Engineer: How does an antibody grip a surface crowded with lysines and arginines, with aromatic rings and prolines lying among the charges? That is the problem posed by this site on BH0655, an uncharacterized HTH-type transcriptional regulator from Halalkalibacterium halodurans.

The target sequence is: MSMAEYKGKVKNIQDTPFGYTLSLIGGKWKMVIIYLLAEDQPIRFKELKRQIGTITYKTLSSQLKELEADGLVKRKEYPQVPPKVEYSLTDKAGTLLPILEELCEWGVKNQNN

The starting antibody Fv is: VH: QVELVQSGAEVKKPGESLKISCKGSGYDFTEYDIGWVRQAPGKGLEWMGEIDPKDGYTEYSPSFQGQVTISADKSISTAYLQWSSLKASDTAMYYCARDLGYGVALAYWGQGTLVTVSS VL: DIALTQPASVSGSPGQSITISCTGTSSVKLDEDFVSWYQQHPGKAPKLMIYEASKRPSGVSNRFSGSKSGNTASLTISGLQAEDEADYYCSSIDDIIDGMVFGGGTKLTVL

Predicted complex (target, then binder):
Amino acid sequence: MSMAEYKGKVKNIQDTPFGYTLSLIGGKWKMVIIYLLAEDQPIRFKELKRQIGTITYKTLSSQLKELEADGLVKRKEYPQVPPKVEYSLTDKAGTLLPILEELCEWGVKNQNN
Amino acid sequence: QVELVQSGAEVKKPGESLKISCKGSGYDFTEYDIGWVRQAPGKGLEWMGEIDPKDGYTEYSPSFQGQVTISADKSISTAYLQWSSLKASDTAMYYCARDLGYGVALAYWGQGTLVTVSS
Amino acid sequence: DIALTQPASVSGSPGQSITISCTGTSSVKLDEDFVSWYQQHPGKAPKLMIYEASKRPSGVSNRFSGSKSGNTASLTISGLQAEDEADYYCSSIDDIIDGMVFGGGTKLTVL
């Protein structure tokens, strides 16, 4: 939401709507994961790792756990023997997609300047 | 019932080529990676690499990069392990195995293919 | 340097409980998501016994349990039986290669 809501009521940036959003999708990997899931869900762990390309097994696992805990990613275990595990976006994460599209548009306009 | 059936034992001489197979059934072959594991006589297990049968993407252990070729033909649900020039040190049992779709655990194993390389 | 350290052998009597350890070395910090255990009888393919450090696949006896504490994973077999005599391998992710590695294996003897 807007900077106007930050009328000196909050002492720390983390307590703002912007800070909240960064706490959910900030960092090197989380927006990339959400973007790739939007294109190719449901997806298995190794396929997601391959599409990112530079992420390690352990980093991807921790990032997915944080995204699941924050209500942005669903981890689905199928009752198979042994179980199959897939990842997809929640409805909440779906509402971020137009925002990610705007980030991409900004990149298009600026990456060659 | 998930099943991985490997080609039969091979007796070869150094310098010969070889391609062994692993046929999957009872599941959607394109939805899981197939890994290859070597076990030299009296030794432990060594992960060699894996393939995504959907598009043929492979990953190799550094120890085996350039030493073997992993491939798949999804139209017949079959993965392959191939040597262009066998060495006596390639004598081992070779297993294919299917993962869980998460992590690296190998859930289903083929029966193994014994490759013996001697002059 | 071995990435995962296991004892070469362990032994126990029928009915006892035994534990096989698997300790990460300088290239491996164990992560419960990626610890698995395999049982291998002579001449047979390995069988997955434990994944994600403590989960059992369907069809694996509840006599087999897994745990992780610090950088050591453990496989515990309770009510030891003659057919448990086999080689046991742990596996995890090697941090340097970012890929799967196996421990050296442990021979379990049932006396």
């Amino acid at each position: 939401m807007s900077m106007a809501e930050y009328k000196g009521k909050v002492k720390n940036i983390q307590d703002t709507p912007f800070g909240y959003t960064l706490s959910l999708i900030g960092g090197k990997w989380k927006m990339v994961i959400i973007y790739l899931l939007a294109e190719d869900q449901p997806i298995r762990f190794k396929e997601l790792k391959r599409q990112i390309g530079t992420i390690t097994y352990k980093t991807l696992s921790s990032q997915l756990k944080e995204l699941e805990a924050d209500g942005l990613v669903k981890r689905k275990e199928y009752p198979q023997v042994p179980p199959k595990v897939e990842y997809s976006l929640t409805d909440k994460a779906g509402t971020l997609l137009p925002i990610l599209e705007e980030l991409c548009e900004w990149g298009v306009k600026n990456q060659n300047n | 019932q998930v099943e991985l059936v490997q080609s039969g034992a091979e007796v070869k001489k150094p310098g010969e080529s070889l391609k062994i197979s692993c046929k999957g059934s009872g599941y959607d072959f394109t939805e899981y990676d197939i890994g290859w594991v070597r076990q030299a006589p009296g030794k432990g297990l060594e992960w060699m690499g894996e393939i995504d049968p959907k598009d043929g993407y492979t990953e190799y252990s550094p120890s085996f990069q350039g030493q073997v070729t992993i491939s798949a033909d999804k139209s017949i649900s079959t993965a392959y392990l191939q040597w262009s020039s066998l060495k006596a040190s390639d004598t081992a049992m070779y297993y294919c195995a299917r993962d869980l779709g998460y992590g690296v655990a190998l859930a289903y194993w083929g029966q193994g293919t014994l490759v013996t390389v001697s002059s | 340097d071995i990435a995962l350290t296991q004892p070469a052998s362990v032994s126990g009597s029928p009915g006892q409980s035994i534990t096989i350890s698997c300790t990460g070395t300088s290239s491996v910090k164990l992560d419960e998501d990626f610890v698995s255990w395999y049982q291998q009888h002579p001449g047979k393919a390995p069988k997955l016994m434990i994944y994600e450090a403590s989960k059992r696949p369907s069809g694996v006896s509840n006599r087999f349990s897994g745990s992780k504490s610090g950088n050591t994973a453990s496989l515990t077999i309770s009510g030891l039986q003659a057919e448990d005599e086999a080689d046991y391998y742990c596996s995890s992710i090697d941090d340097i290669i970012d890929g799967m590695v196996f421990g050296g294996g442990t021979k379990l003897t049932v006396l």

Analyst: Every structure and binding effect here is predicted from computer models of the interface, and none is measured. Numbering runs sequentially along each chain. Binder residues carry VH or VL, and all others belong to the target.

Engineer: VH Gly101 only grazes Arg44, Phe45 and Val85. Is VH glycine 101 to aspartate tolerated without loss of affinity?

Analyst: Yes, and predicted affinity even improves. The aspartate rests against Arg44 and forms a salt bridge with it, which plausibly helps where glycine offers no side chain. This mutant becomes the current lead.

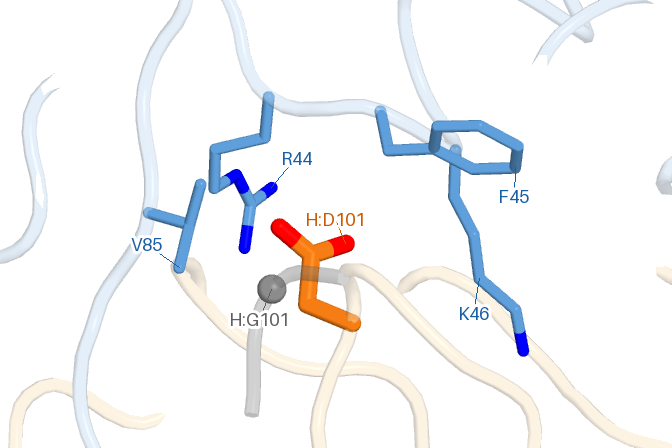
VH glycine 101 to aspartate is shown by target Arg44, Phe45, Lys46 and Val85, with the old residue gray, the new one orange and the target blue. Throughout, dashed lines are the polar contacts of just the one model drawn; the text follows the consensus of the predictions, so the two can differ.

Engineer: VL Lys29 makes a backbone hydrogen bond to Lys58. Tighter or looser binding after VL lysine 29 to glutamine?

Analyst: Neither, really, in the prediction. The bond survives, presumably because it does not depend on the side chain. The lead stays.

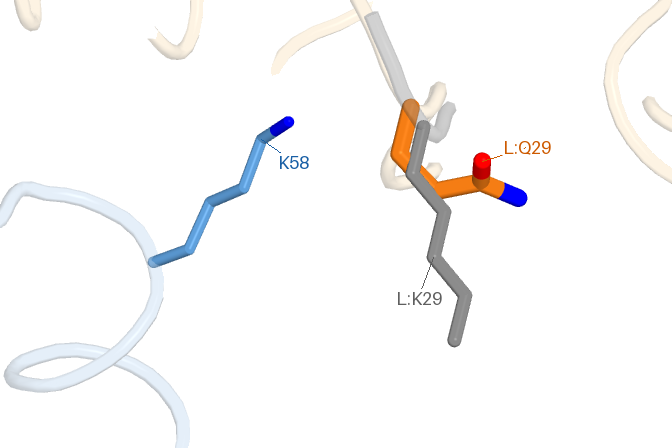
VL lysine 29 to glutamine is shown by target Lys58.

Engineer: VL Asp98 pairs with Lys49, lies against Thr56 and Tyr57, and hydrogen bonds to the Tyr57 backbone. How does VL aspartate 98 to leucine stack up against the current lead?

Analyst: Behind it on predicted binding. Leucine only brushes Lys49 and Tyr57. It can supply neither the salt bridge nor the side-chain hydrogen bond, which likely explains the loss.

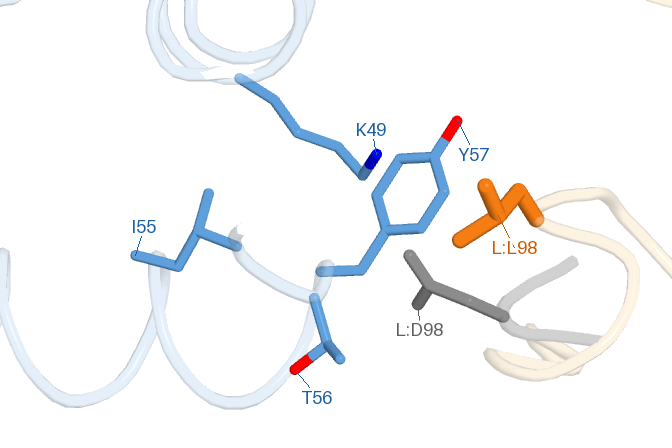
VL aspartate 98 to leucine is shown by target Lys49, Thr56 and Tyr57.

Engineer: VH Asp52 pairs with Arg50 but sits near the like-charged Glu47. Is VH aspartate 52 to serine tolerated?

Analyst: Yes, with predicted affinity about unchanged, so the lead stands. Serine hydrogen bonds to Arg50, and relief from Glu47 may offset the lost salt bridge.

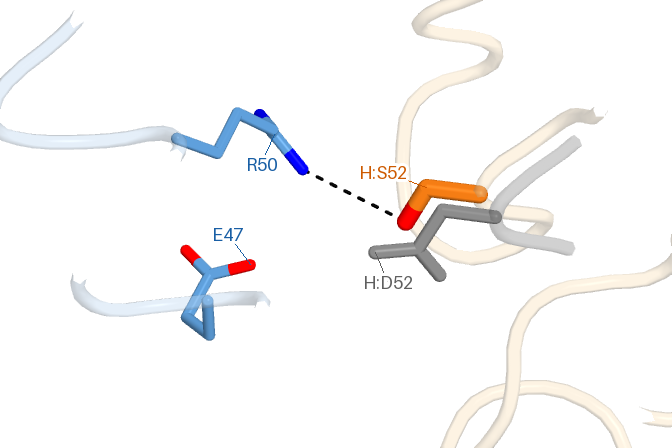
VH aspartate 52 to serine is shown by target Glu47 and Arg50.

Engineer: VH Leu100 touches Pro82, VH Asp101 pairs with Arg44, and VL Lys29 has its backbone bond to Lys58. Tighter or looser after VH leucine 100 to isoleucine, VH aspartate 101 to glycine and VL lysine 29 to valine?

Analyst: Neither, as modelled, and none is kept. The Pro82 contact and Lys58 bond persist, while the Arg44 bridge goes. A new backbone bond from VH Gly103 to Lys46 may compensate, so that bridge's value seems to depend on context.

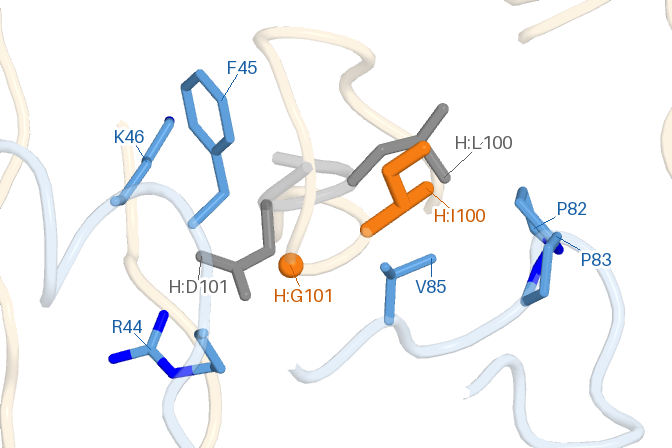
VH aspartate 101 to glycine and leucine 100 to isoleucine are shown by target Arg44, Phe45 and Pro82.

Engineer: VH Tyr57 lies against Arg50, VH Asp101 pairs with Arg44, and VL Asp33 bonds to Ser61 and Lys65. How does a mutant with VH tyrosine 57 to glutamate, VH aspartate 101 to glutamate and VL aspartate 33 to tryptophan compare?

Analyst: Far behind the lead on predicted binding. Both glutamates keep their target partners. The tryptophan contacts Phe45, Tyr57, Lys58 and Ser61, but the Lys65 salt bridge and Ser61 hydrogen bond vanish, and VL Phe34 loses target Tyr57. That makes tryptophan a suspect, though its effect is not isolated.

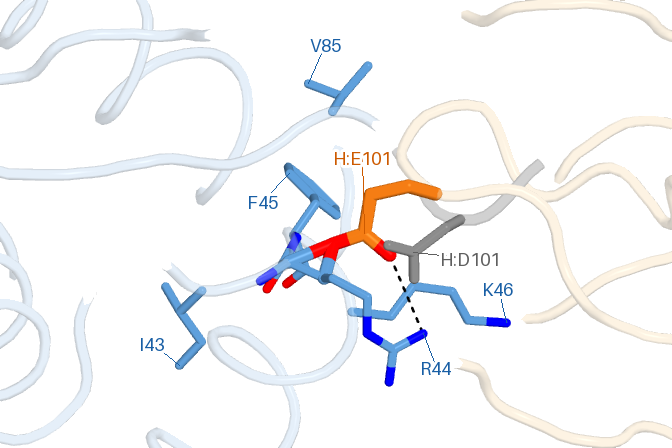
VH aspartate 101 to glutamate is shown by target Arg44, Phe45 and Val85.

Engineer: VH Lys54 sits near the like-charged Arg44, and VL Ile93 nestles against Tyr57 and Lys58. Are VH lysine 54 to glutamate and VL isoleucine 93 to tryptophan tolerated together?

Analyst: No, predicted affinity drops. The glutamate finds no lasting partner. Tryptophan keeps Tyr57 and makes a backbone bond to Lys58, but VL Asp95 loses its Lys58 salt bridge and VH Val104 loses Tyr57. The large ring may be crowding its neighbors.

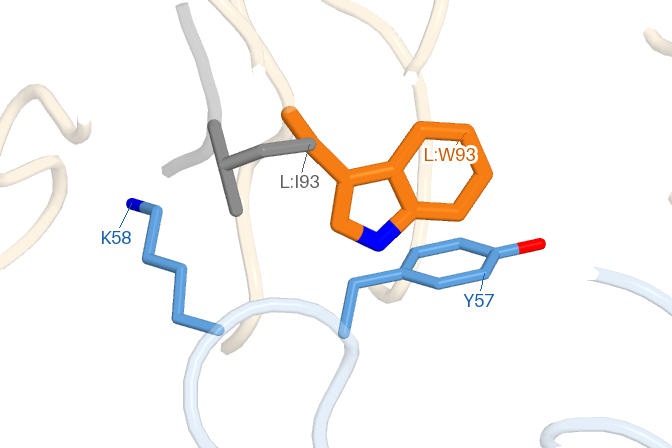
VL isoleucine 93 to tryptophan is shown by target Tyr57 and Lys58.

Engineer: VH Glu31 has a backbone bond to Arg44 and pairs with Lys84, VH Val104 touches Tyr57, and VL Lys29 bonds to Lys58. Tighter or looser after VH glutamate 31 to aspartate, VH valine 104 to leucine and VL lysine 29 to aspartate?

Analyst: Tighter, by prediction, and all three enter the current lead. Both backbone bonds remain, though the Lys84 bridge is absent. Leucine reaches Lys46 as well as Tyr57. Extra packing and a more negative charge near Lys58 could both help, but the credit cannot be divided.

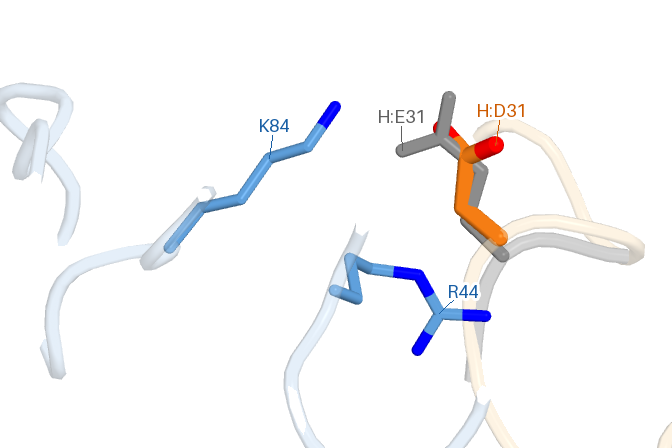
VH glutamate 31 to aspartate is shown by target Arg44 and Lys84.

Engineer: VH Asp52 still pairs with Arg50 near Glu47. How does VH aspartate 52 to tyrosine stack up?

Analyst: Roughly level in predicted binding, so it is not adopted. Tyrosine leans on Arg50 and hydrogen bonds to Arg44. VH Asp33 gains a salt bridge while VH Asp55 and VH Asp101 lose theirs, apparently an even trade overall.

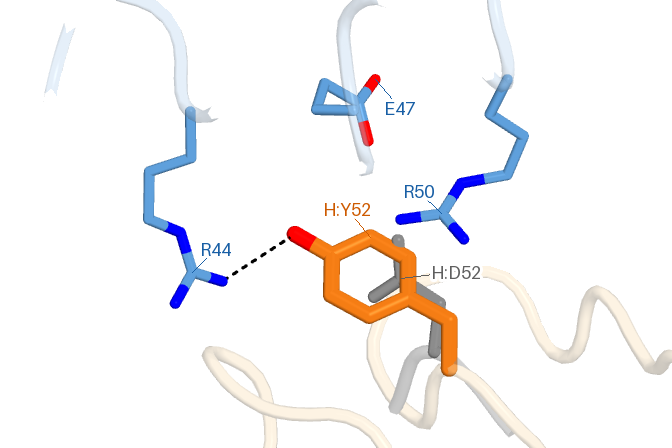
VH aspartate 52 to tyrosine is shown by target Arg44, Glu47 and Arg50.

Engineer: VH Asp31 bonds to Arg44, VH Asp55 pairs with Arg50, and VH Ala107 touches Pro82. Does VH tolerate aspartate 31 to glutamate, aspartate 55 to serine and alanine 107 to aspartate?

Analyst: Yes, with computed affinity much the same, and the lead is unchanged. The glutamate reaches Lys84 and the new aspartate keeps Pro82. Serine lets go of Arg50, but VH Asp33 and VH Glu50 pair with it instead, probably covering the loss.

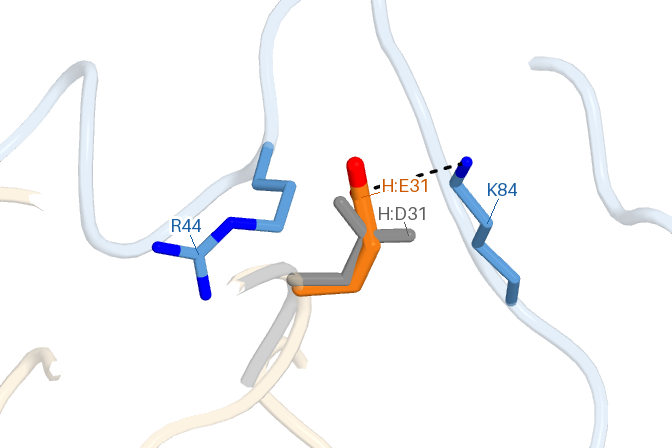
VH aspartate 31 to glutamate is shown by target Arg44 and Lys84.

Engineer: VH Tyr57 rests on Arg50, and VH Leu104 on target Lys46 and Tyr57. Tighter or looser after VH tyrosine 57 to aspartate with VH leucine 104 to valine?

Analyst: Looser, the models say. The aspartate makes no stable contact, valine falls short of Lys46, and VH Asp55 loses Arg50. Reduced packing at either position could be responsible. An added acid is evidently no guarantee, even on this basic surface.

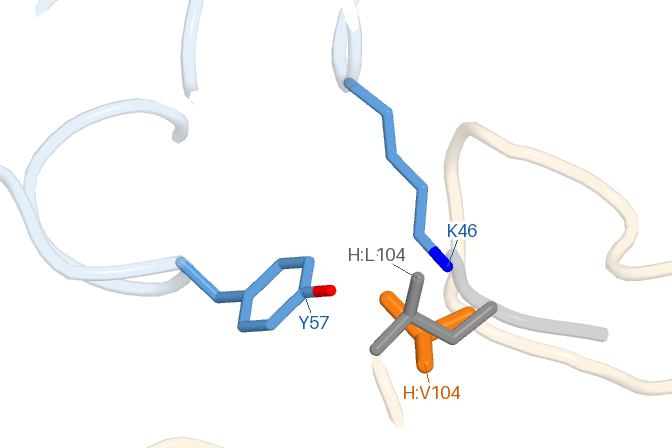
VH leucine 104 to valine is shown by target Lys46 and Tyr57.

Engineer: VH Asp99 lies against Lys46 in a salt bridge, while VL Pro57 skims Val81. Where does VH aspartate 99 to valine with VL proline 57 to alanine stand against the lead?

Analyst: Ahead of it on predicted binding, and both swaps join the current lead. Valine hardly reaches Lys46 and alanine hardly reaches Val81, so their own contacts do not explain it. The gain may be indirect, since VH Asp52 now pairs with Arg44, VH Tyr102 presses on Ser61 and VL Tyr51 meets Val81.

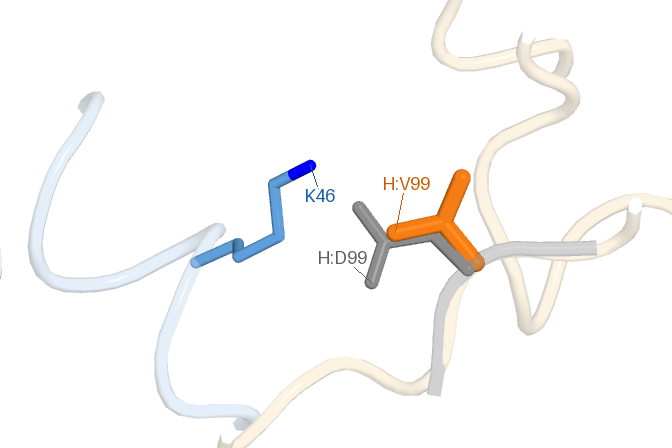
VH aspartate 99 to valine is shown by target Lys46.

Engineer: VH Leu100 touches Pro82, and VL Asp94 has no regular target partner. Are VH leucine 100 to valine and VL aspartate 94 to serine tolerated?

Analyst: Yes, with expected affinity about unchanged, and the lead stays. Valine still reaches Pro82 and serine remains out of contact, so a smaller hydrophobic group seems sufficient.

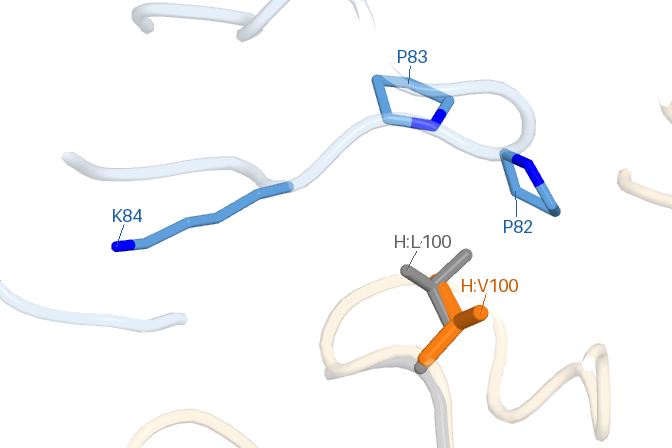
VH leucine 100 to valine is shown by target Pro82, Pro83 and Lys84.

Engineer: VL Tyr51, in the framework, covers Val81, Pro82 and Pro83, and VL Ser58 touches Val81. Tighter or looser after VL tyrosine 51 to glutamate and VL serine 58 to valine?

Analyst: Looser, as predicted. Neither new residue holds a target contact. A ring suits this nonpolar loop better than a carboxylate does, so losing tyrosine is the likelier cause, although the swaps come together.

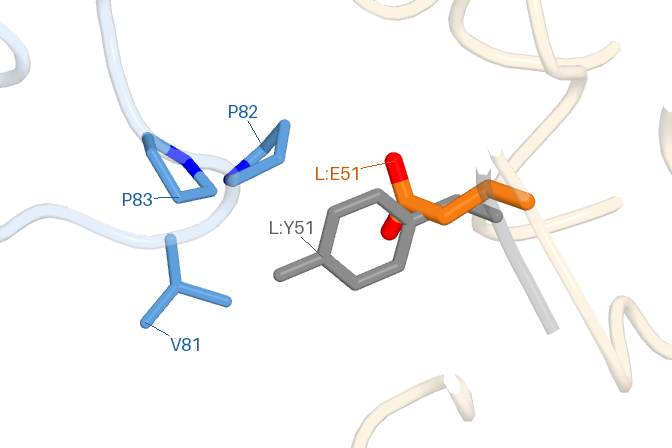
VL tyrosine 51 to glutamate is shown by target Val81, Pro82 and Pro83.

Engineer: VH Asp55 and VH Tyr57 both engage Arg50, while VL Met100 has no lasting target contact. How do VH aspartate 55 to serine, VH tyrosine 57 to serine and VL methionine 100 to isoleucine stack up together?

Analyst: Roughly level on modelled binding, and they are left out. The serines largely release Arg50, and isoleucine gains no partner. VH Asp33 pairs with Arg50 and VH Asp52 settles against it, again suggesting that neighbors can fill in.

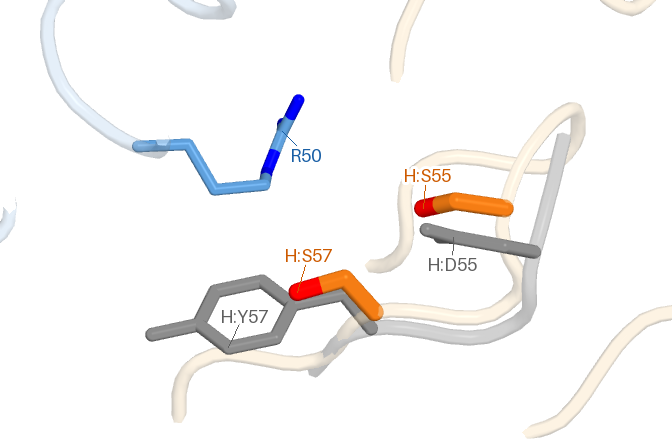
VH tyrosine 57 to serine and aspartate 55 to serine are shown by target Arg50.

Engineer: VH Val99 grazes Lys46, and VL Phe34 sits against Phe45, Tyr57 and Ser61. Are VH valine 99 to tyrosine and VL phenylalanine 34 to asparagine tolerated?

Analyst: No, predicted affinity falls sharply, and the antibody shifts on the target. Asparagine loses all of the ring's contacts, while tyrosine scarcely meets Lys46. Lost aromatic packing is a likely cause, though added bulk at VH 99 may contribute.

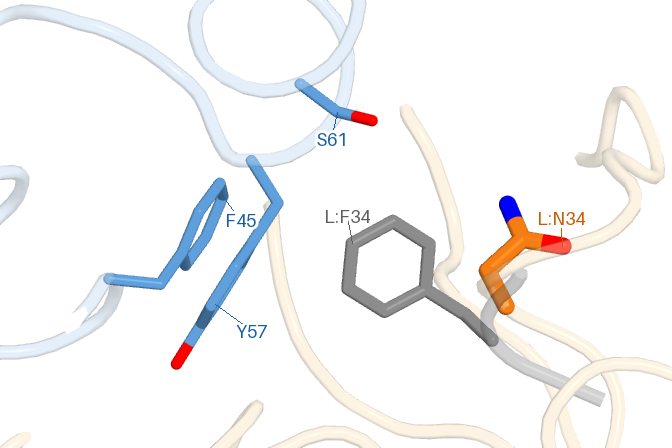
VL phenylalanine 34 to asparagine is shown by target Phe45, Tyr57 and Ser61.

Engineer: VL Asp31 lies against Lys58. Tighter or looser after VL aspartate 31 to glutamine?

Analyst: Neither, by prediction, so the lead holds. Glutamine keeps the contact and VL Asp29 gains a salt bridge to Lys58, so this particular charge looks dispensable.

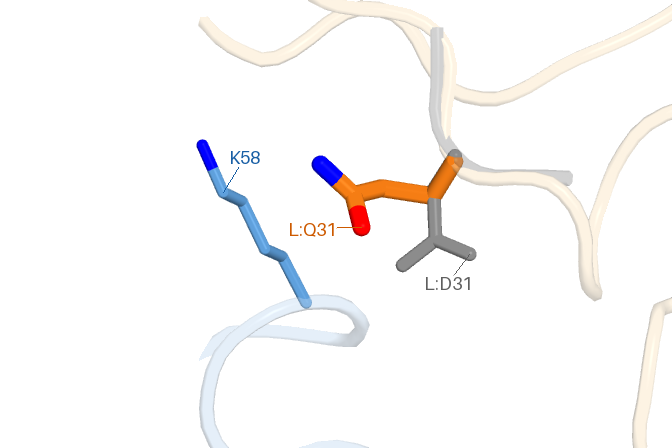
VL aspartate 31 to glutamine is shown by target Lys58.

Engineer: VH Asp31 bonds to Arg44 and, in this lead, pairs with Lys84. VH Glu50 pairs with Lys46, and VL Asp95 with Lys58. How does a mutant with VH aspartate 31 to glycine, VH glutamate 50 to tyrosine and VL aspartate 95 to glutamine compare?

Analyst: Behind the lead on computed binding. Glycine keeps the backbone bond, tyrosine touches Lys46 and glutamine touches Lys58, but their salt bridges are gone. Neutral contact probably cannot replace them all, though which matters most is unclear.

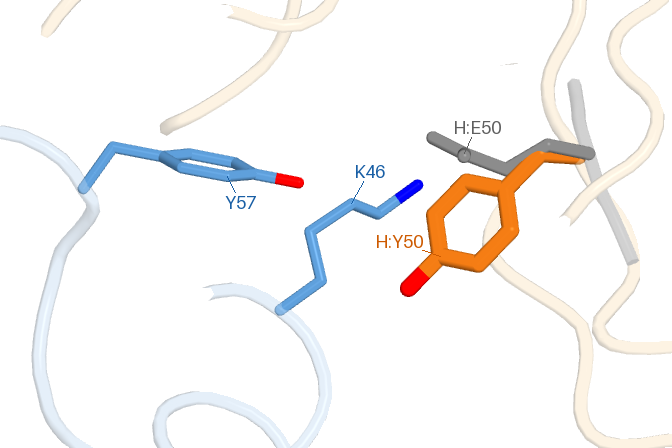
VH glutamate 50 to tyrosine is shown by target Lys46 and Tyr57.

Engineer: VH Asp31 engages Arg44 and Lys84, VH Leu100 touches Pro82, and VL Ser58 touches Val81. Are VH aspartate 31 to threonine, VH leucine 100 to tryptophan and VL serine 58 to leucine tolerated?

Analyst: Yes, with predicted affinity about the same, so the lead remains. Threonine keeps Arg44 but loses Lys84, leucine keeps Val81, and tryptophan extends to Pro83 and bonds to its backbone. Added packing may balance lost charge pairs.

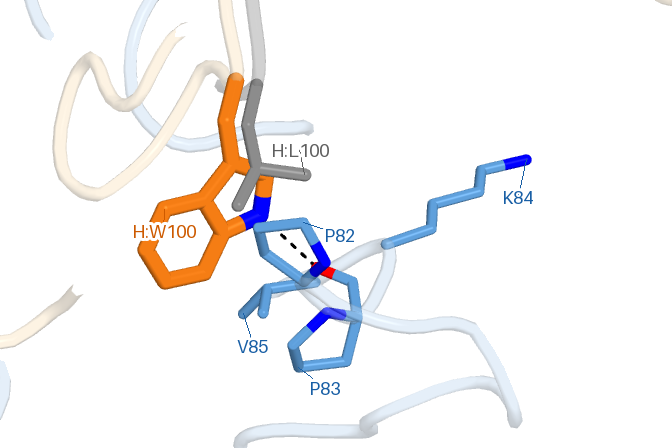
VH leucine 100 to tryptophan is shown by target Pro82, Pro83, Lys84 and Val85.

Engineer: Which design comes out best overall?

Analyst: The current lead, predicted to bind far better than the start, with a confidently modelled interface. Its VH carries glutamate 31 to aspartate, aspartate 99 to valine, glycine 101 to aspartate and valine 104 to leucine. Its VL carries lysine 29 to aspartate and proline 57 to alanine.

Its sequence is: VH: QVELVQSGAEVKKPGESLKISCKGSGYDFTDYDIGWVRQAPGKGLEWMGEIDPKDGYTEYSPSFQGQVTISADKSISTAYLQWSSLKASDTAMYYCARVLDYGLALAYWGQGTLVTVSS VL: DIALTQPASVSGSPGQSITISCTGTSSVDLDEDFVSWYQQHPGKAPKLMIYEASKRASGVSNRFSGSKSGNTASLTISGLQAEDEADYYCSSIDDIIDGMVFGGGTKLTVL

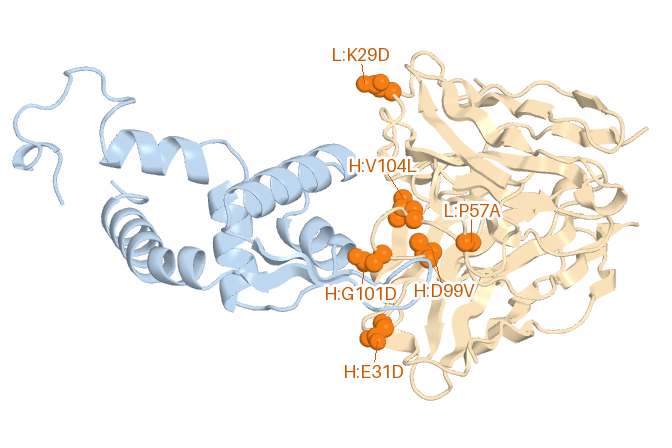
The final complex shows the target in pale blue and the binder in pale orange, with side chains that differ from the start as orange spheres.

Engineer: So what does this target want from a binder?

Analyst: The predictions favor acids placed within reach of particular basic residues. Single swaps support VL Asp98 at Lys49 and the Tyr57 backbone, and VH Asp101 at Arg44, although other contacts can apparently stand in for the latter. Combined swaps point less firmly to VL Asp33 at Lys65, VL Asp95 at Lys58 and VH Glu50 at Lys46.

Among those charges, they favor nonpolar packing, again judging from combined swaps: VL Phe34 on Phe45 and Tyr57, VL Tyr51 across Val81 to Pro83, and the medium-sized VH Leu104 and VL Ile93 beside Tyr57. VH Tyr102 also contacts Phe45 and Ser61, but no mutant tests it. There is more freedom at VH 52, 55 and 100 and at VL 29 and 31.

The predictions discourage making the two VL rings polar, putting tryptophan at VL 33 or 93, and removing several paired acids at once. Nor do they reward negative charge for its own sake: new acids without partners appear in mutants that fall behind, while the best design gives up the salt bridge at VH 99.